Nanobody design against flagellar protein FliS

The target was the flagellar protein FliS from Desulfofervidus auxilii.

Target sequence: MLKVYRNVQIETADRLQIVILLYEGAIEFIKKAQDCIKNKDIPAKNLYVSKAQDIILTLNDTLNMKAGGEIAQNLRRLYLFMNRYLLECSFQNNEKKLERLIKMLKRLKEAWVAIRKPKLSPSA

Starting nanobody, numbered sequentially along the chain rather than by an antibody scheme: EVQLVESGGGLVQTGDSLRLSCAASGSILFPLAMAWFRQAPGKQRELVARVFINGTRNYADFAKVRFTISRDTAKQTVYLQMSSLRPEDTAVYYCAVITVDEDYWGQGTQVTVSS

Backbone model:
Amino acid sequence: MLKVYRNVQIETADRLQIVILLYEGAIEFIKKAQDCIKNKDIPAKNLYVSKAQDIILTLNDTLNMKAGGEIAQNLRRLYLFMNRYLLECSFQNNEKKLERLIKMLKRLKEAWVAIRKPKLSPSA
Amino acid sequence: EVQLVESGGGLVQTGDSLRLSCAASGSILFPLAMAWFRQAPGKQRELVARVFINGTRNYADFAKVRFTISRDTAKQTVYLQMSSLRPEDTAVYYCAVITVDEDYWGQGTQVTVSS
Repeated sequence: MLKVYRNVQIETADRLQIVILLYEGAIEFIKKAQDCIKNKDIPAKNLYVSKAQDIILTLNDTLNMKAGGEIAQNLRRLYLFMNRYLLECSFQNNEKKLERLIKMLKRLKEAWVAIRKPKLSPSA
Repeated sequence: EVQLVESGGGLVQTGDSLRLSCAASGSILFPLAMAWFRQAPGKQRELVARVFINGTRNYADFAKVRFTISRDTAKQTVYLQMSSLRPEDTAVYYCAVITVDEDYWGQGTQVTVSS
């Protein structure tokens, strides 16, 4: 499945939708890892952390480093940081620190959503 | 370390134009957008416009026709060109840098539109 996505030439708004769905998946797996830490289910925590890492690696692999310039380079650095941070939090079994990662992913997802739908949400 | 300085506010008359500027200094890690917000007395702070690092622009409905946001990426500066100003545009206008982690805010610049 992931190899099929990497080989698909997506040049439309559908590419942004796939990215948004990947963010949603990563967030969901990290939340499940948080619950596993709270329940002391370390094998399940490791599984969900691994699934979240696979998604972040997929996001990194979809970057167009040749055409994307400084924005792509910044996103690559951010994704590498997120993977390192996720591993650190997992090693420490620190579900509270995982909340920072969830916040970062949500904020980044919202930026992608806003780019695809330029009309702003109703008043705060 | 990070500082945002707004300028260009003031007292103007209905129908006038005004250009706000905001310069960011310091190292900002993983920026997503620069934005203008406003807050009138007794009201909630509201988004006016934002420009993402890829150049995409979002506007509040009240700003779509009359306001234009632009960015000078080399200087880390964002501008808000306001045209056909009305008394309801009277507010403190705040510059913001939106990042993946936290937002940075300026102290605000007053815009007052007299009838």

All structures were modeled, so every effect on binding described here is a prediction, not a measurement.

The first candidate carried D101E, in CDR3, and was predicted to be strongly stabilizing for binding. The starting design had no reliable docked position. With Glu101, the binder formed a salt bridge to target Arg100, made a backbone hydrogen bond to target Lys103 and rested against target Met104. The extra methylene may have helped the carboxylate reach the arginine, though there was no dependable starting pose to compare. This candidate became the current lead.

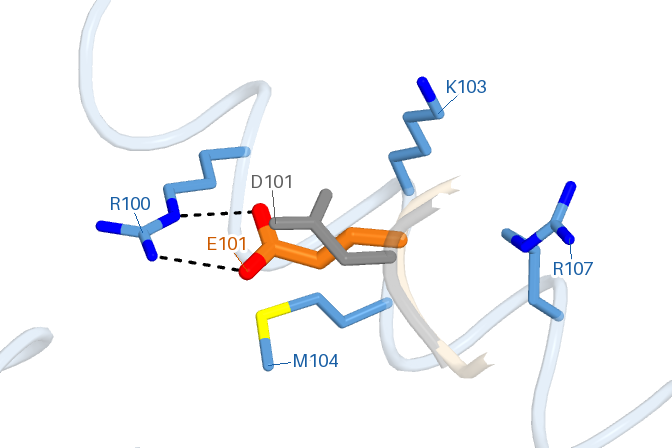
D101E is shown with target Arg100, Lys103, Met104 and Arg107, with the old side chain gray, the new one orange and target residues blue. Only one of the repeated predictions is pictured each time, with dashes for its possible hydrogen bonds; some don't hold up in repeat predictions, and the text doesn't count them.

With N54D and N58D made together in CDR2, the binder was expected to bind better. Asn54 had only grazed target Ile71 and Ile115, whereas Asp54 settled against Ile115. Position 58 gave up faint contacts around target Ala114 and Lys119 and made no lasting new ones. Neither new charge found a salt bridge, and the gain could not be assigned to either mutation. Both were carried forward.

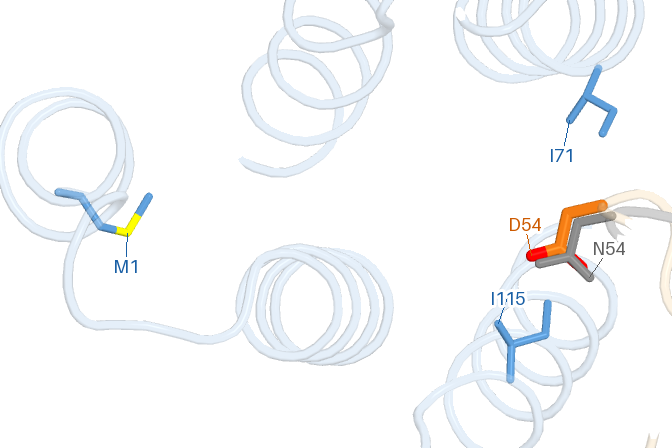
N54D is shown with target Ile71 and Ile115.

For V100W, in CDR3, predicted binding was much lower. Binder Val100 had packed against target Met104 and Leu108 while its backbone hydrogen-bonded to target Arg107. With tryptophan, no credible pose emerged, probably because the indole was too large for that space. The current lead was kept.

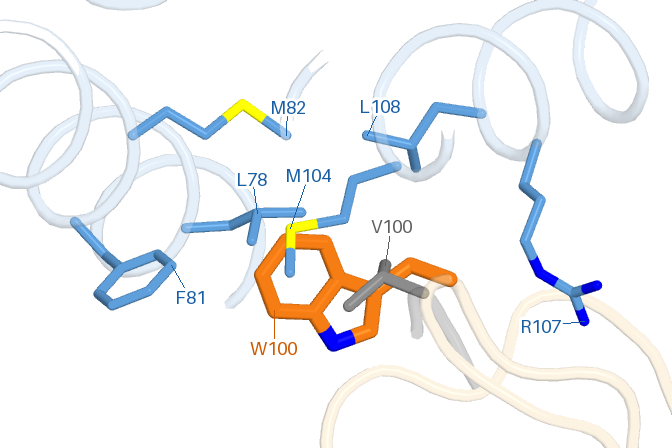
V100W is shown with target Leu78, Phe81, Met104, Arg107 and Leu108.

The CDR3 mutation D103N was modeled as strongly destabilizing for binding. The salt bridge from binder Asp103 to target Arg107 became a neutral hydrogen bond, and the binder moved on the target. Since asparagine is nearly the same shape as aspartate, the negative charge appeared to be what mattered. Asp103 stayed.

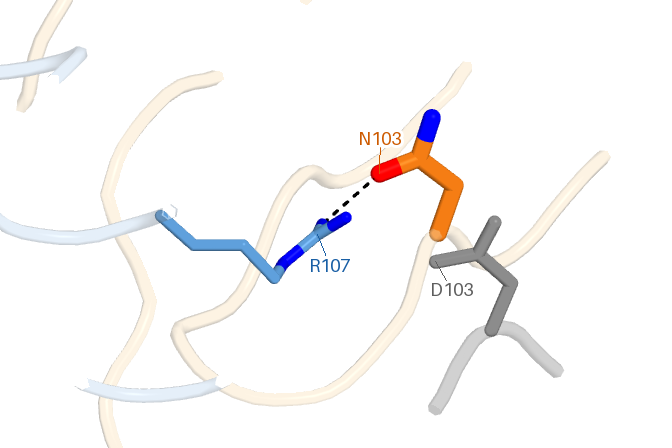
D103N is shown with target Arg107.

Given L32D in CDR1 and D103E in CDR3, the binder was predicted to bind far worse. Binder Leu32 had lain against target Arg107 and Ala111, and Asp103 had paired with that same arginine. The candidate could not be docked with confidence and was dropped. A carboxylate may have been costly in the leucine's nonpolar setting, or glutamate may have been too long for the salt bridge.

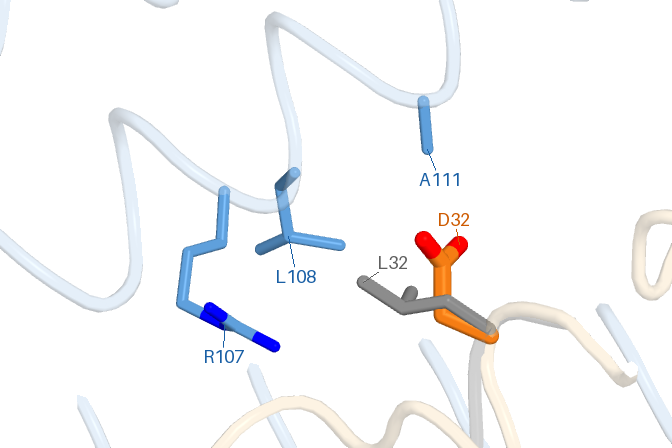
L32D is shown laid onto the earlier design's pose, with target Arg107, Leu108 and Ala111.

For I98V with E102Y, both in CDR3, computed binding was lower. Locally little changed: position 98 still brushed target Arg107, and position 102 kept its backbone hydrogen bond to it. Elsewhere, binder Leu32 gained target Leu108 while binder Phe52 lost target Ala111. Removing an acid near the arginine might have hurt, but the contacts gave no clear explanation. Neither mutation was kept.

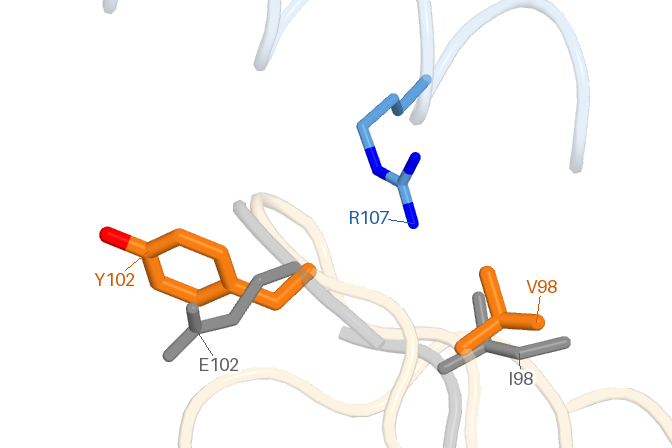
E102Y and I98V are shown with target Arg107.

The next candidate, V100A, was predicted to be strongly destabilizing. Binder Ala100 kept the backbone hydrogen bond to target Arg107 but no longer packed against target Met104 or Leu108. Binder Leu32 traded target Arg107 and Ala111 for Leu108, and binder Asp54 came off target Ile115. Alongside the tryptophan result, this suggested a space that needed filling but was easily overfilled. Val100 remained.

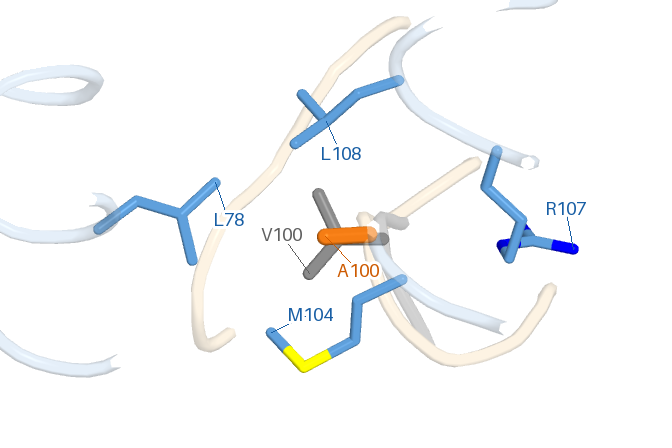
V100A is shown with target Leu78, Met104, Arg107 and Leu108.

With R57T in CDR2 and I98S in CDR3, the binder was expected to bind about equally well. Position 57 had no consistent target contact as either residue. Ser98 made a hydrogen bond to target Arg107, which isoleucine had only skimmed, but the pose moved, parting binder Phe52 from target Ala111 and binder Thr56 from target Ile115. The polar gain and packing losses may have canceled, and the current lead stood.

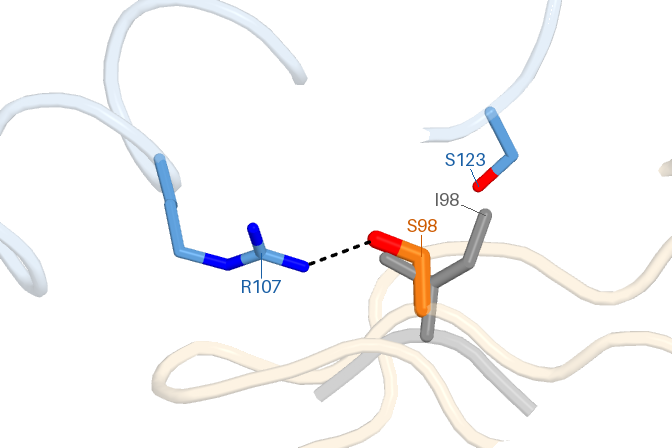
I98S is shown with target Arg107 and Ser123.

For R50W in CDR2 with V100Q in CDR3, modeled binding was much lower. Binder Arg50 had been in marginal contact with target Ala114, while Val100 had sat against target Met104 and Leu108. No reliable pose was found. Either the bulky ring at 50 or the polar amide at 100 could have been responsible, and both were discarded.

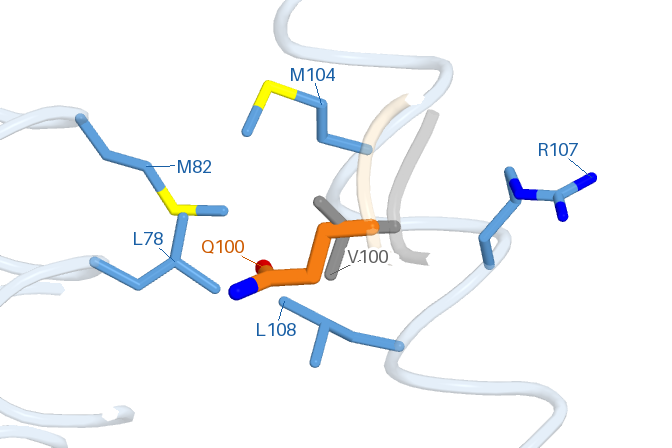
V100Q is shown laid onto the earlier design's pose, with target Leu78, Met104, Arg107 and Leu108.

The mutation D103Q was computed to be strongly destabilizing. Glutamine removed the binder charge that had paired with target Arg107 and lengthened the side chain, and the model no longer placed the binder confidently. With the asparagine result, this argued that a neutral amide could not stand in for Asp103, which was retained.

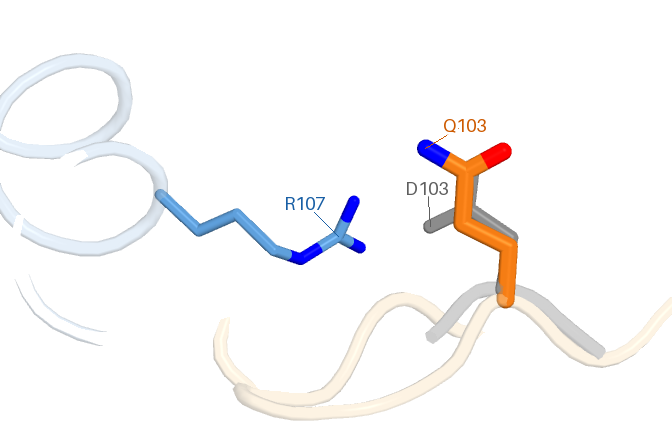
D103Q is shown laid onto the earlier design's pose, with target Arg107.

With F30H in CDR1, the binder was predicted to bind far worse. Binder His30 packed against target Leu78 just as Phe30 had, so the contacts alone did not account for the drop. The smaller, more polar imidazole was plausibly a poorer partner for leucine and costlier to bury. Phe30 was kept.

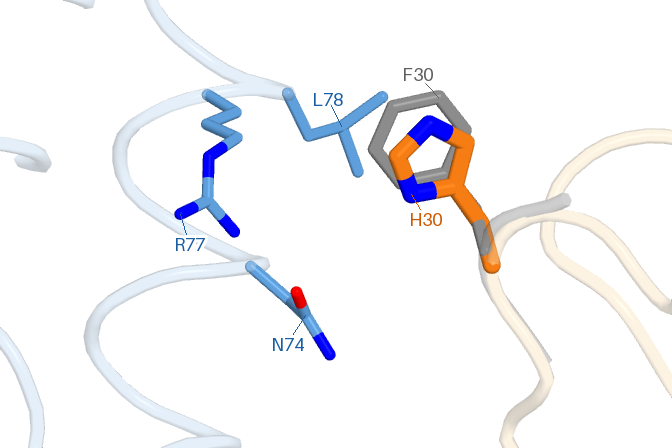
F30H is shown with target Asn74, Arg77 and Leu78.

For L29F in CDR1 with I53F in CDR2, predicted binding was higher. Binder Leu29 had made no lasting contact, but Phe29 packed against target Leu78, Phe81 and Met104. Binder Ile53 had reached only target Ile71, while Phe53 also engaged Leu75, Leu108 and Trp112. As the pose adjusted, binder Phe30 gained target Leu75, and binder Leu32 picked up target Leu108 as Val100 released it. The larger rings seemed to cover the hydrophobic helical surface more fully, although their separate contributions were unknown. This candidate became the current lead.

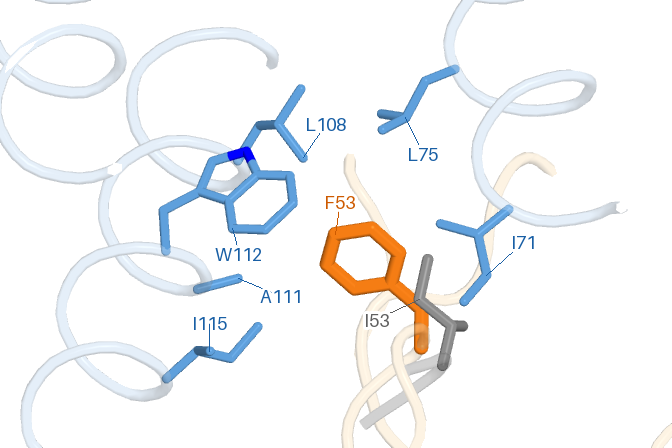
I53F is shown with target Ile71, Leu75, Leu108 and Trp112.

The combination of D58Y in CDR2 and I98L in CDR3 was modeled as roughly neutral for binding. Binder Asp58 had by now been grazing target Lys119, and Tyr58 packed against both Pro118 and Lys119. Leu98, like isoleucine, hardly met target Arg107. The pose moved, and binder framework residue Phe37 reached target Ala124. Added contact along the target's possibly flexible tail brought no evident benefit, and the current lead was unchanged.

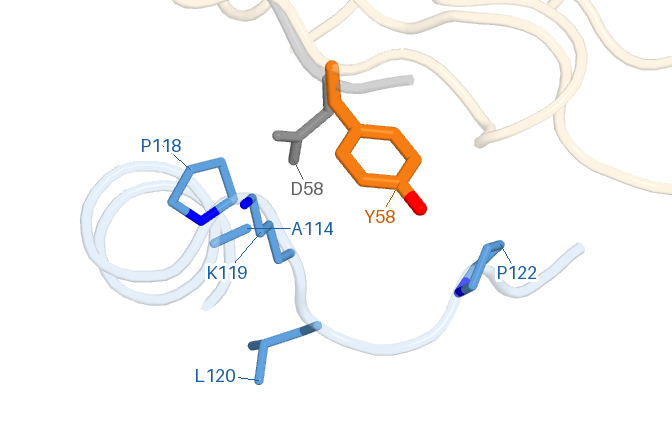
D58Y is shown with target Ala114, Pro118 and Lys119.

Given L32F, the binder was expected to bind far worse. Binder Phe32 kept the leucine's contacts with target Arg107 and Ala111 but lost Leu108. The binder shifted, and although its Val100 regained target Leu108, its Phe53 lost that residue and its Thr56 left target Ile115. The rigid ring probably fitted this spot poorly and displaced its neighbors. Leu32 stayed.

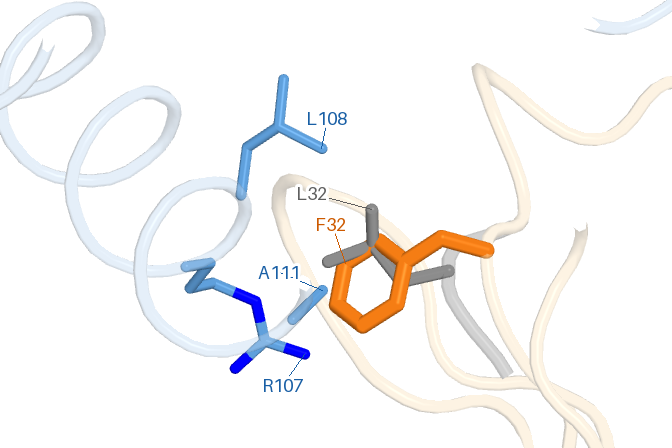
L32F is shown with target Arg107, Leu108 and Ala111.

For D54F with Y59S, both in CDR2, computed binding was much lower. Binder Phe54 lay against target Ile71, where aspartate had rested on Ile115, and position 59 stayed clear of the target. The pose changed, and binder Phe53 lost target Ile71, Leu108 and Trp112. The new ring may have competed with its neighbor, though losing Tyr59 could also have unsettled the loop. The pair was not adopted.

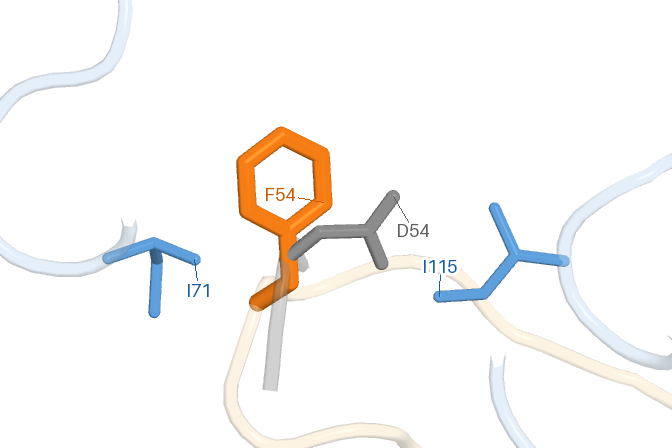
D54F is shown with target Ile71 and Ile115.

The CDR3 mutation T99W was predicted to be destabilizing. Binder Trp99 kept threonine's backbone hydrogen bond to target Arg107, but the indole added no packing. Binder Phe29 exchanged target Phe81 and Met104 for Asn74, and binder Phe53 lost target Leu108. The added bulk apparently disturbed the other loops, so Thr99 was retained.

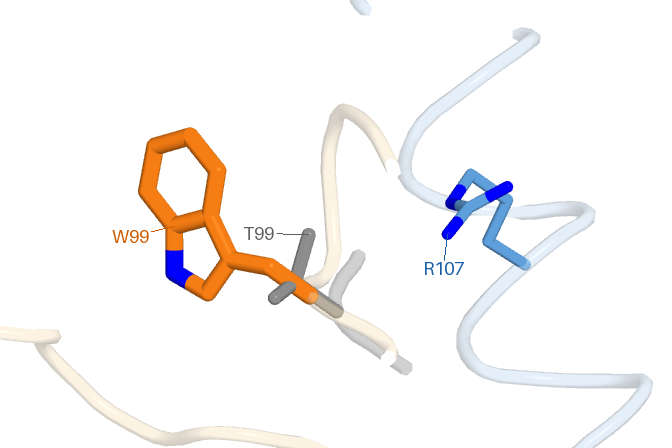
T99W is shown with target Arg107.

With R50P and F52L in CDR2, the binder was expected to bind worse. Pro50 lost the arginine's faint contact with target Ala114. Leu52 still met target Ala114 and Ile115 but not Ala111, which binder Phe53 picked up. Binder Phe29 also lost target Phe81, and binder Thr56 lost Ile115. Reduced coverage at 52 or a proline straining the strand could each have explained this, and neither mutation was carried forward.

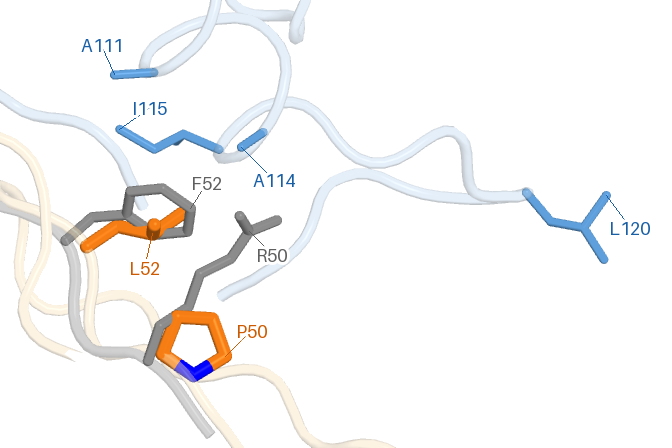
F52L and R50P are shown with target Ala111, Ala114 and Ile115.

For V100Q with E102Y, modeled binding was lower. Binder Gln100 kept valine's packing on target Met104 and backbone hydrogen bond to Arg107, and also reached target Leu78. Tyr102 made a backbone hydrogen bond to Arg107, which Glu102 only brushed in the current lead. However, the pose shifted, binder Phe29 moved from target Phe81 and Met104 to Asn74 and Arg77, and binder Leu32 lost Arg107. The longer glutamine may have crowded Phe29, but neither mutation was ever tested alone. The current lead stood.

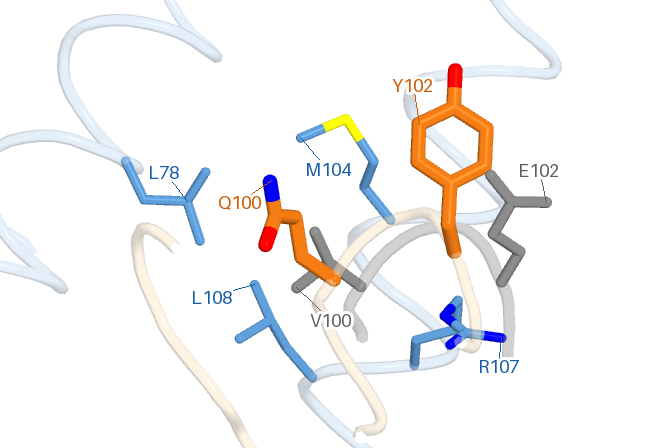
V100Q and E102Y are shown with target Leu78, Met104, Arg107 and Leu108.

The reversion E101D was predicted to be about neutral. Binder Asp101 kept the salt bridge to target Arg100 and the backbone hydrogen bond to target Lys103, losing only the packing against Arg100 and Met104. Aspartate could therefore reach the arginine, and glutamate's early advantage seemed to depend on the rest of the design, perhaps fading once other contacts held the pose. Glu101 was left in place.

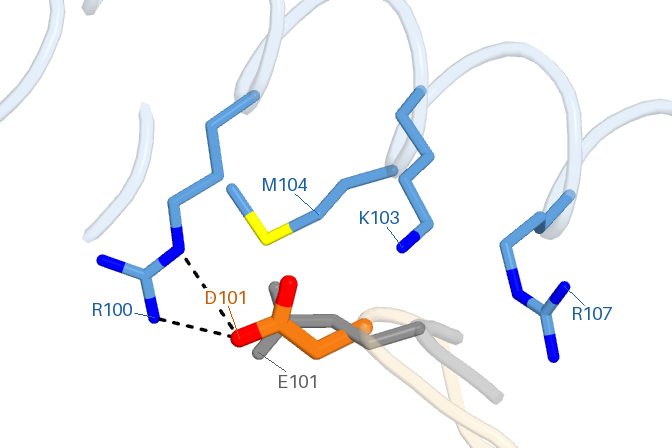
E101D is shown with target Arg100, Lys103, Met104 and Arg107.

The best design overall carried L29F, I53F, N54D, N58D and D101E. It had a confidently modeled interface and was predicted to bind far better than the start.

Final sequence: EVQLVESGGGLVQTGDSLRLSCAASGSIFFPLAMAWFRQAPGKQRELVARVFFDGTRDYADFAKVRFTISRDTAKQTVYLQMSSLRPEDTAVYYCAVITVEEDYWGQGTQVTVSS

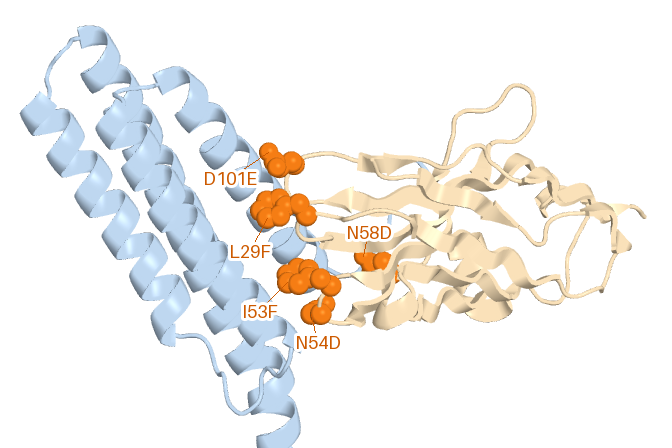
The whole final complex is shown with the target pale blue, the binder pale orange and the side chains that differ from the start as orange spheres.

On this target, the predictions favored hydrophobic coverage of the helices by CDR1 and CDR2. Binder Phe29 covered target Leu78, Phe81 and Met104, with Phe30 beside it on Asn74, Leu75 and Leu78. Binder Phe53 spanned target Ile71, Leu75, Leu108 and Trp112, while Phe52 lay over Ala111, Ala114 and Ile115, with Asp54 and Thr56 also resting on Ile115. Medium-sized aliphatic side chains were preferred at binder positions 32 and 100: leucine against target Arg107, Leu108 and Ala111, and valine against Met104.

They also favored acids in CDR3 facing the target's arginines. Binder position 103 did best as aspartate, paired with target Arg107, which also hydrogen-bonded to the backbone of binder Thr99 and Val100. At binder position 101, either acid could pair with target Arg100 once the rest of the interface was established.

The models argued against neutral amides at binder position 103, histidine at 30, alanine at 100, and large rings at 32, 99 or 100. Phenylalanine at 54 was also suspect, although it was tried only in a pair. Binder positions 57, 58 and 98 appeared more tolerant, again on paired evidence, but new contacts at 58 or 98 brought no predicted gain. Extra bulk was favored only where it reached more of the hydrophobic surface while leaving the existing phenylalanine contacts intact.